# Designing a minibinder for a Sinorhizobium response regulator

The target was a response regulator receiver protein from Sinorhizobium.

Target sequence: MTKIVLVDDDDHVRESLENLLESAGFEFRSYSTGEDLLREEGWRECHCLVLDVRMPGITGLEVQSELSERHGVPPVIFLSAQTDPDTIDTALAAGASAFLSKPFDDDELLAVLEHVSSGKD

Starting binder: MSRRLRRLLRRAIFFGQKIRQYEIALRRLRRREGRPEDEEEIRRYRFGLFDAIYFFRRASEKIREALAQ

This is the structural model for those sequences.
């Protein structure tokens, strides 16, 4: 059972992602802040973590940095309206598995999620 | 029928049902017109409806493309 965790402070983006994931048969959990993700340790026991880069409070890159010192961290994918090369390079150099733009393309997002989270199926 | 086509049909059905659900919810909320506590919920359903229509049309286009192959 593939489980995706997503963090995005925009309620509309978050609901859009939730509907798309449900339509494709993924199990998911969502958070509106990076702080809630970290406090609840929501990244544990998921196959992929989808992070917005720019959020109030702790940013997606800061969440990635916090998790870099932990064990059992799933692949991280960024989904961001901020697509400058420096941001992309920083995310990938820190180990992100992919960096996708907002507004997102449904086929591209689903294909990346299947690739990153798939091991056997 | 291919695995890809089955997945696309499932997505189209899902978003078709979402469109219906949002339309029903919006009709109920509009009958309560003027209630301040409903305005944010109306905005949320309108955005959700727009998204559901978009994804429904995307899946439909891909189904048509797959059948033309």
């Amino acid at each position: 059972m593939t489980k995706i965790v997503l963090v995005d402070d925009d309620d509309h983006v978050r609901e859009s992602l939730e509907n798309l994931l449900e339509s494709a048969g993924f199990e998911f959990r969502s958070y509106s802040t990076g702080e809630d993700l970290l406090r609840e340790e929501g990244w544990r026991e998921c196959h992929c973590l989808v992070l917005d880069v720019r959020m109030p409070g702790i940013t997606g890159l800061e969440v990635q940095s916090e998790l870099s010192e932990r064990h059992g961290v799933p692949p991280v994918i960024f989904l961001s309206a901020q697509t400058d090369p420096d941001t992309i390079d920083t995310a990938l150099a820190a180990g992100a598995s992919a960096f996708l733009s907002k507004p997102f393309d449904d086929d591209e997002l689903l294909a990346v999620l299947e690739h990153v989270s798939s091991g056997k199926d | 029928m291919s695995r890809r086509l089955r997945r696309l049909l499932r997505r189209a059905i899902f978003f078709g049902q979402k469109i219906r659900q949002y339309e029903i919810a919006l009709r109920r909320l509009r009958r309560r017109e003027g209630r301040p506590e409903d305005e944010e919920e109306i905005r949320r359903y309108r955005f959700g409806l727009f998204d559901a229509i978009y994804f429904f049309r995307r899946a439909s286009e891909k189904i048509r493309e797959a059948l033309a192959q």

Nothing was measured experimentally; all structures and effects on binding were computational predictions.

## The face of the target's first helix

With p.Arg44Phe in place, design 1 was predicted to outbind the starting binder. Arg44, on binder helix 2, had formed a salt bridge with target Glu15, whereas phenylalanine lay against target Asp11, His12 and Glu15. Binder Lys18 also gained a hydrogen bond to target Asn19. Nonpolar cover for this patch was probably worth more than an exposed ion pair. This design became the running best.

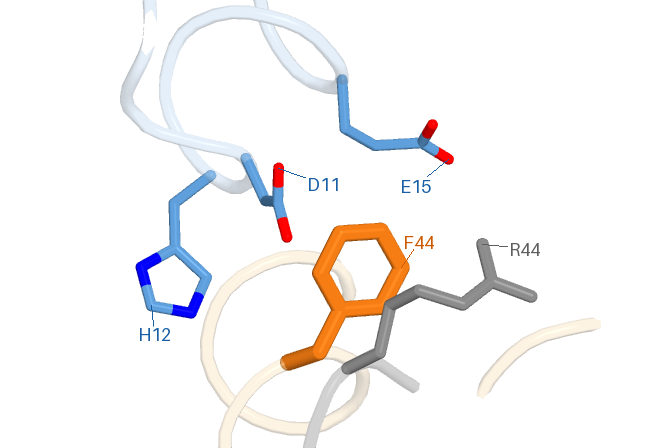
The p.Arg44Phe substitution beside target Asp11, His12 and Glu15, with the old side chain gray, the new one orange and target residues blue. The close-ups each come from a single predicted structure, whose polar contacts are dashed; a bond that most other predictions lack is treated as absent in the text.

When p.Phe15Leu/p.Lys18Leu/p.Arg58Lys was applied in design 2, predicted binding fell sharply. On binder helix 1, Phe15 had covered target Asn19, Leu20 and Ser23, next to Lys18; on helix 2, Arg58 had paired with target Asp105, Asp106 and Asp107. The variant could not be placed reliably, so the cause remained uncertain.

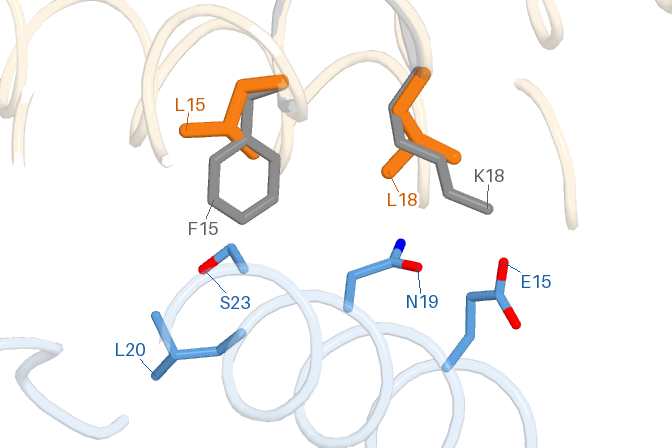
The p.Phe15Leu/p.Lys18Leu substitutions overlaid on the earlier pose, near target Glu15, Asn19, Leu20 and Ser23.

In design 3, p.Arg43Asp/p.Gly48Asn/p.Phe55Arg helped predicted binding. Along binder helix 2, Asp43 hydrogen-bonded to target His12, and Asn48 reached target Glu15, which glycine had not. Arg55 exchanged packing on target Phe104 and Asp106 for a hydrogen bond to Ser16 and a salt bridge to Asp106, while binder Arg11 and Arg58 lost their bridges to that aspartate. Arginine plausibly suited this acidic site, although no substitution could be credited alone. All three were carried forward.

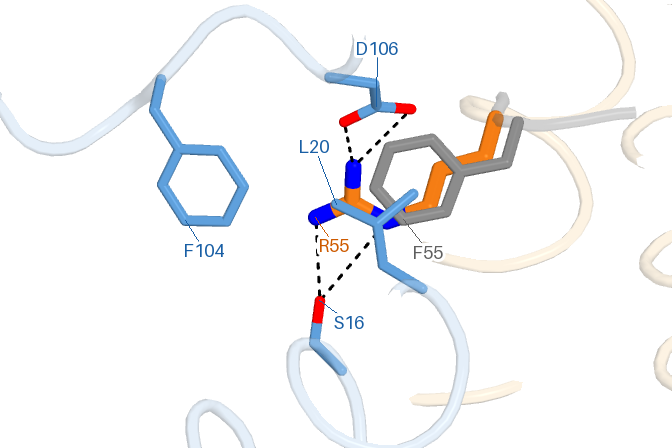
The p.Phe55Arg substitution among target Ser16, Leu20, Phe104 and Asp106.

In the model of design 4, p.Phe14Ile/p.Phe44Tyr/p.Asp51Glu appeared to leave the binder worse at binding. Binder Tyr44 added a hydrogen bond to target Glu15, and Glu51 kept the bond to target Ser16. However, the smaller Ile14 missed target Asn19, and binder Asp43 and Asn48 lost their contacts. These losses may have outweighed the new bond.

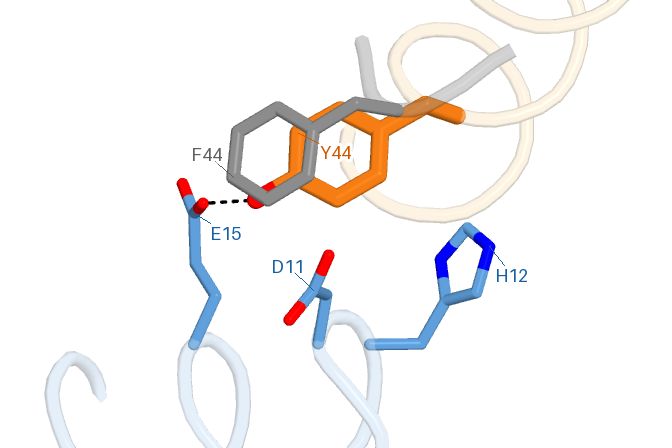
The p.Phe44Tyr substitution beside target Asp11, His12 and Glu15.

## The acidic surface around target Asp107

Swapping in p.Arg11Phe/p.Asn48Met/p.Asp51Glu/p.Arg55Gln made design 5 a much weaker binder in the prediction. No dependable complex emerged. Binder Arg11 and Arg55 had paired with target Asp107 and Asp106, respectively, so neutralizing both was a plausible cause, though the changes facing target Glu15 and Ser16 could have contributed.

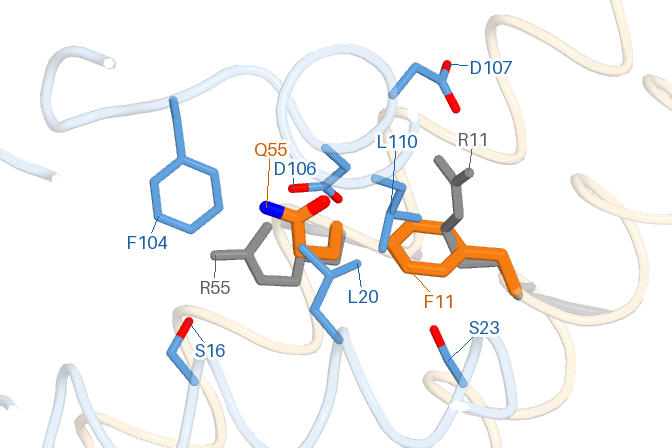
The p.Arg11Phe/p.Arg55Gln substitutions overlaid on the earlier pose, near target Ser16, Leu20, Asp106 and Asp107.

Between the running best and design 6, carrying p.Arg7Lys/p.Arg10Ile/p.Gly34Arg, the better predicted binder was the variant. On binder helix 1, Lys7 formed a salt bridge with target Glu114, which arginine had only grazed. Position 10 still just brushed target Ser23, loop residue 34 made no lasting contact, and Asp43 lost its bond to target His12. The new ion pair may have helped, and the whole set was retained.

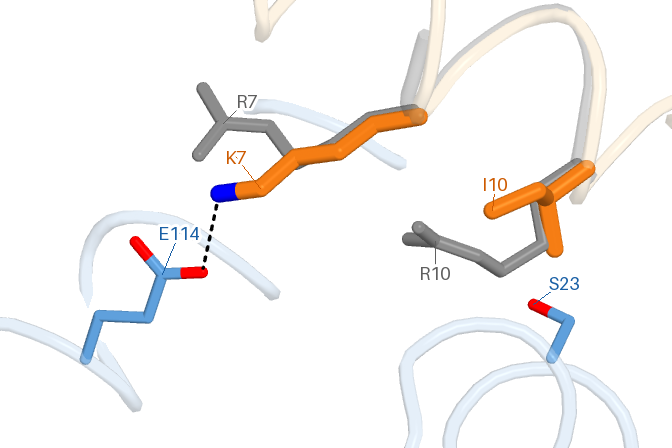
The p.Arg7Lys/p.Arg10Ile substitutions near target Ser23 and Glu114.

With p.Arg4Tyr/p.Arg30Tyr/p.Ala52Ser/p.Ala66Glu in place, design 7 was expected to outbind the running best. Near the start of binder helix 1, Tyr4 replaced a salt bridge to target Asp107 with a hydrogen bond and packing. Ser52 scarcely reached target Asn19, and positions 30 and 66 made no steady contact. These modest changes did not clearly explain the gain. Design 7 became the running best.

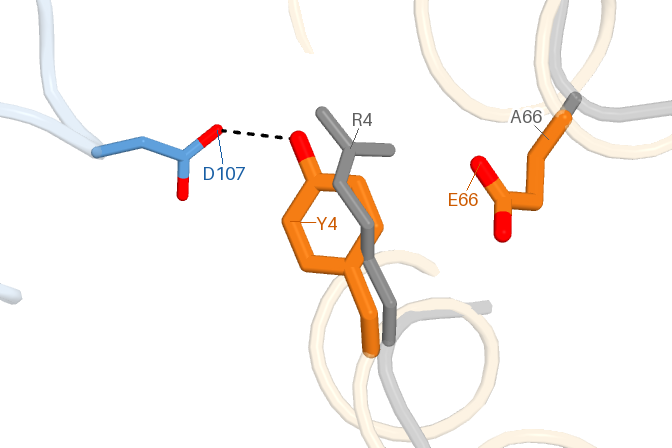
The p.Arg4Tyr/p.Ala66Glu substitutions, shown with target Asp107.

Applying p.Arg11Leu/p.Phe15Asp/p.Asn48Lys/p.Arg58Tyr in design 8 sent predicted binding far down, leaving no trustworthy pose. The binder gave up the arginines paired with target Asp107 and Asp105, and position 48, beside target Glu15, became charged. Asp15 also put a carboxylate where a ring had covered target Leu20, probably an expensive place to bury charge.

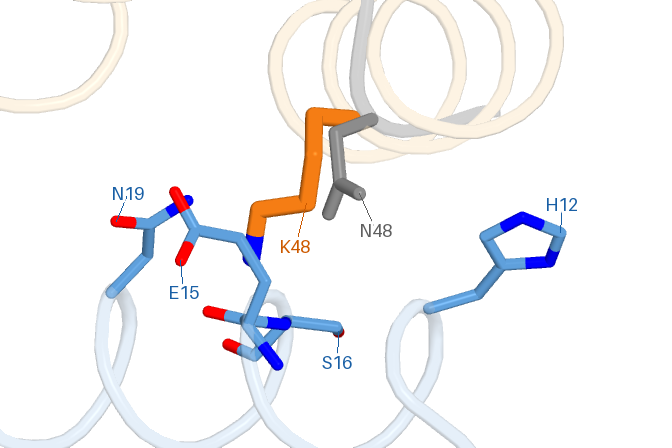
The p.Asn48Lys substitution overlaid on the earlier pose, near target His12, Glu15, Ser16 and Asn19.

## Around target His12 and Glu15

For design 9, p.Asp43Arg/p.Phe44Val/p.Arg58Met hindered predicted binding. Binder Val44 packed against target His12 alone, and position 43 remained marginal. Uncharged Met58 lost the salt bridge to target Asp105, while binder Glu40 came near the like-charged target Asp11. Either reduced packing or poorer charge matching could have been responsible.

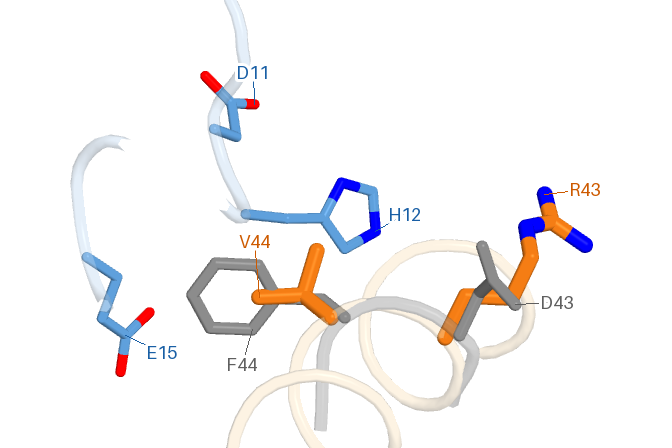
The p.Asp43Arg/p.Phe44Val substitutions near target Asp11, His12 and Glu15.

As modelled in design 10, p.Tyr4Arg/p.Phe47Tyr/p.Asn48Gln left the binder about as good at binding as before. Binder Arg4 restored the bridge to target Asp107, Tyr47 kept a ring against target His12, and the longer Gln48 added a hydrogen bond to that histidine's backbone. Each position kept its partner, which probably explained the tolerance. The running best was unchanged.

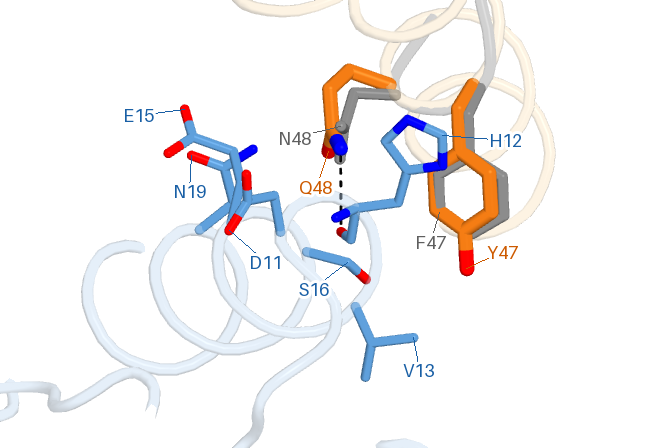
The p.Phe47Tyr/p.Asn48Gln substitutions near target His12, Glu15 and Ser16.

With p.Arg11Lys/p.Lys18Asn/p.Phe44Tyr swapped in, design 11 ended up a far weaker predicted binder. Binder Lys11 bridged target Asp106 and Asp107, but the short Asn18 lost target Asn19, and Tyr44 packed only on target Glu15. Binder Phe14 also left Asn19, and Tyr22 lost its bond to Glu15. New contacts from helix 2 apparently could not offset this loosening of helix 1.

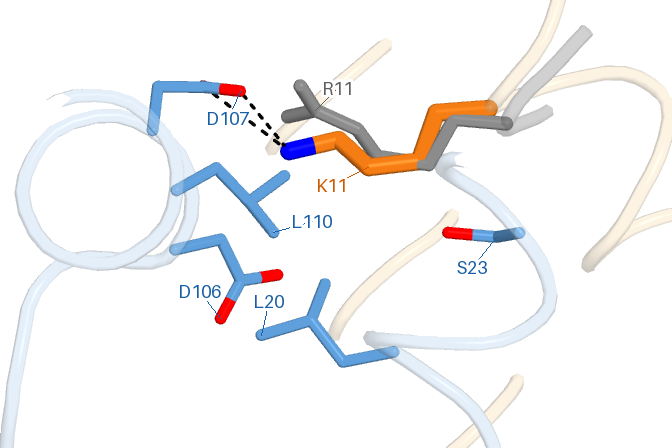
The p.Arg11Lys substitution near target Leu20, Ser23, Asp106 and Asp107.

Of the running best and design 12, carrying p.Tyr22His/p.Phe44Val/p.Phe47Lys, the prediction strongly favored the running best. Binder Tyr22 had hydrogen-bonded to target Glu15 and Asn19; the shorter histidine held neither, and Lys18 lost Asn19 too. Val44 hardly met Glu15, although Lys47 still lay against target His12. Disruption of the polar network was a likely contributor.

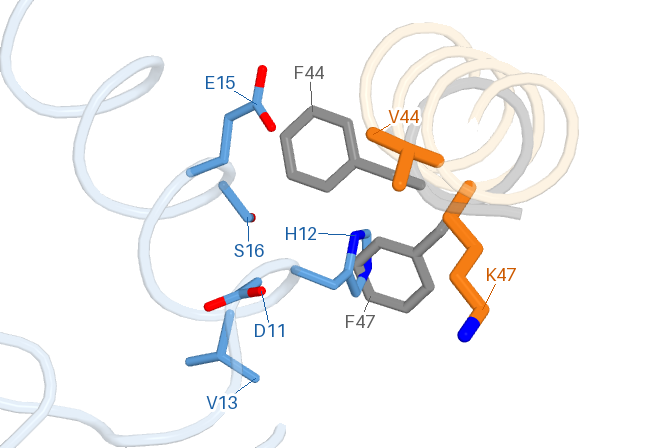
The p.Phe44Val/p.Phe47Lys substitutions near target Asp11, His12 and Glu15.

With p.Phe44Lys alone, design 13 was predicted to underperform the running best. Lysine traded the ring's broad packing for a salt bridge to target Glu15. Binder Asn48 gained a bond to that glutamate, but Tyr22 lost one, and Lys18 lost its bond to target Asn19. As with the original arginine, a flexible cation seemed less useful here than nonpolar contact.

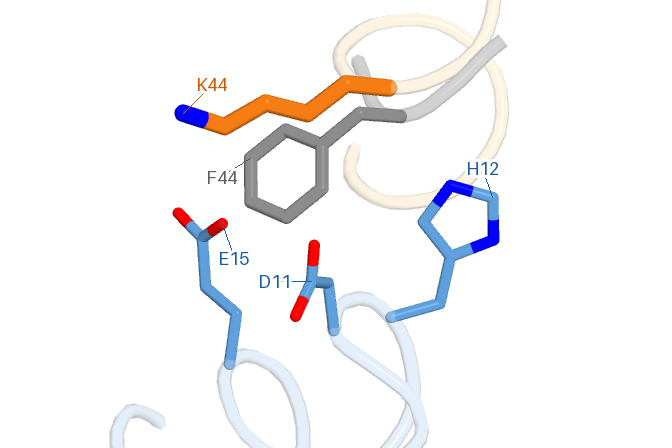
The p.Phe44Lys substitution beside target Asp11, His12 and Glu15.

When p.Phe14Leu/p.Asp43Gln/p.Asn48Gln was applied in design 14, computed binding stayed roughly flat. Binder Leu14 kept target Glu22 and Ser23 but lost Asn19, and Phe15 slipped off Ser23. In possible compensation, Gln48 bonded to the backbone of target His12 and Lys18 paired with target Glu22. Position 43 stayed peripheral. The set was not adopted.

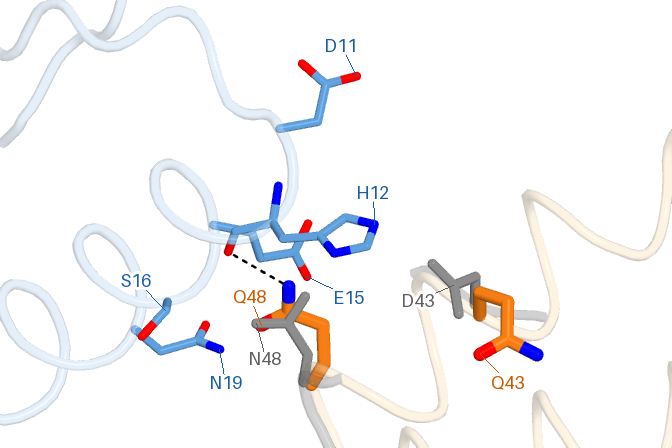
The p.Asp43Gln/p.Asn48Gln substitutions near target His12, Glu15 and Asn19.

In design 15, p.Phe44Val was essentially neutral for predicted binding, and phenylalanine was kept. Valine touched only target His12, but binder Asp43 and Asn48 also engaged that residue, and Tyr22 packed against target Glu15. A smaller nonpolar side chain thus seemed sufficient. This suggested that the losses in designs 9 and 12 depended on their other substitutions.

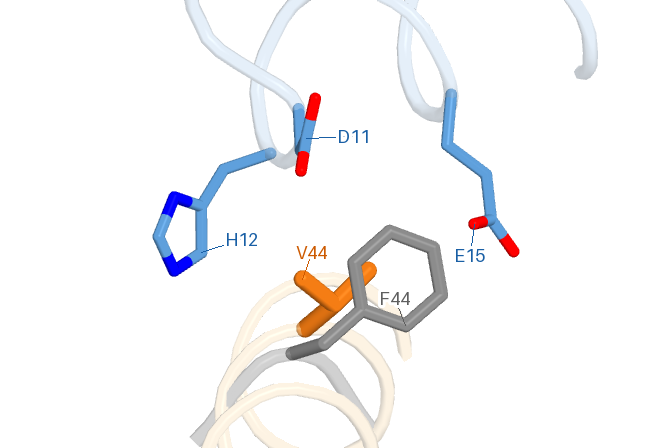
The p.Phe44Val substitution beside target Asp11, His12 and Glu15.

## From target Ser16 to Asp106

In the model of design 16, p.Phe15His/p.Asp43Gln/p.Asp51Leu appeared to leave the binder much worse at binding. Binder His15 hydrogen-bonded to target Ser23 but no longer covered Asn19 or Leu20. Leu51 could not bond to target Ser16, Arg55 shifted to that serine's backbone, and Tyr4 lost target Asp107. Since Gln43 had been tolerated in design 14, positions 15 and 51 were the likelier causes.

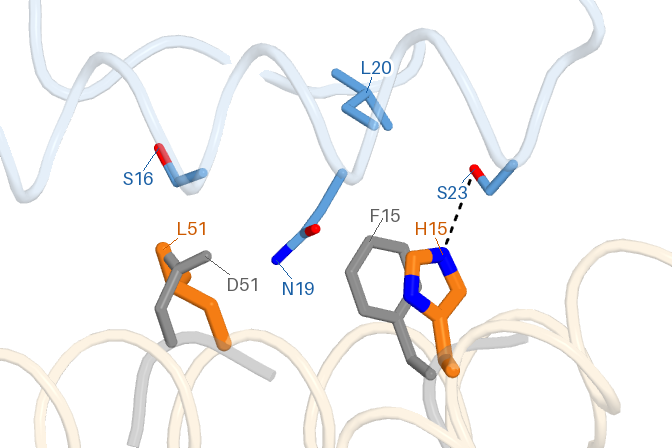
The p.Phe15His/p.Asp51Leu substitutions near target Ser16, Asn19, Leu20 and Ser23.

Swapping in p.Leu8Ile/p.Tyr22Arg/p.Arg58Gln made design 17 a far weaker binder by prediction. Binder position 8 stayed at the fringe of target Asp107. Arg22 paired with target Glu15, but both it and Lys18 lost Asn19. Gln58 exchanged the bridge to target Asp105 for packing and a backbone bond at Asp106. The new contacts were probably poor replacements for the old.

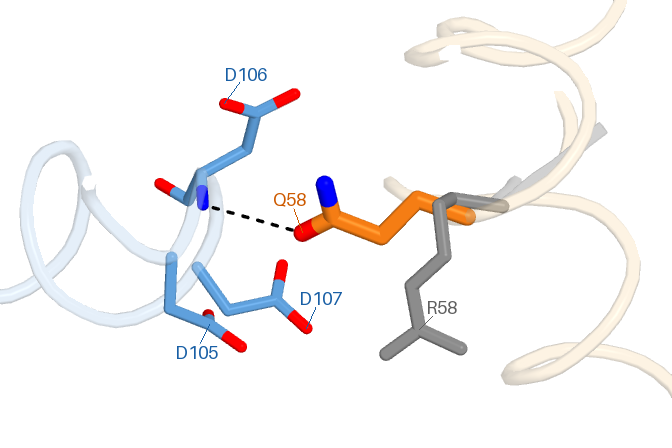
The p.Arg58Gln substitution beside target Asp105, Asp106 and Asp107.

Between the running best and design 18, carrying p.Phe14Gly/p.Arg55Gln/p.Arg58Gln, the better predicted binder by far was the running best. The variant had no reliable placement. Glycine removed the binder ring that had covered target Asn19, Glu22 and Ser23 and may have weakened helix 1, while the glutamines removed the charges facing target Asp105 and Asp106.

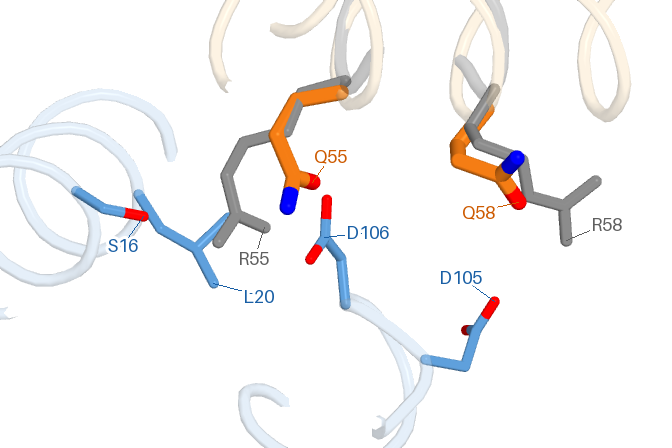
The p.Arg55Gln/p.Arg58Gln substitutions overlaid on the earlier pose, near target Ser16, Leu20, Asp105 and Asp106.

## The assembled interface

Design 7, which accumulated the substitutions of designs 1, 3 and 6 along with its own, was the best overall. It had a confidently modelled interface and was predicted to bind far better than the start.

Final binder: MSRYLRKLLIRAIFFGQKIRQYEIALRRLYRRERRPEDEEEIDFYRFNLFDSIYRFRRASEKIREELAQ

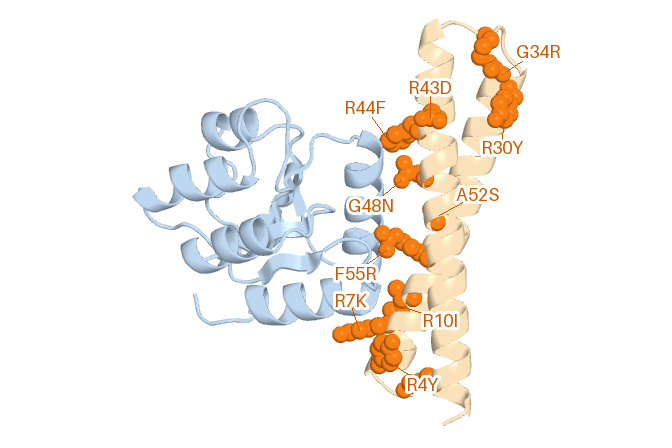
The final complex, with the target pale blue, the binder pale orange and side chains that differ from the start as orange spheres.

The predictions favored nonpolar cover along the target's first helix. Binder Phe15 lay over target Leu20, and leucine was tolerated in place of neighboring Phe14. Position 44 preferred phenylalanine or valine to arginine or lysine, the clearest lesson because it rested on single substitutions. Beside it, position 47 accepted phenylalanine or tyrosine against target His12.

Polar groups with sufficient reach accompanied this packing: binder Lys18 and Tyr22 at target Asn19 and Glu15, an amide at position 48, and Asp51 at target Ser16. Target Asp105, Asp106 and Asp107 were met by positive charge from binder Arg11, Arg55, Arg58 and Lys62, with tyrosine or arginine at position 4.

The predictions argued against making position 15 polar, shortening Lys18, replacing Tyr22 or neutralizing the arginines facing the acidic patch. Those changes were made only in combinations, so their individual costs remained uncertain.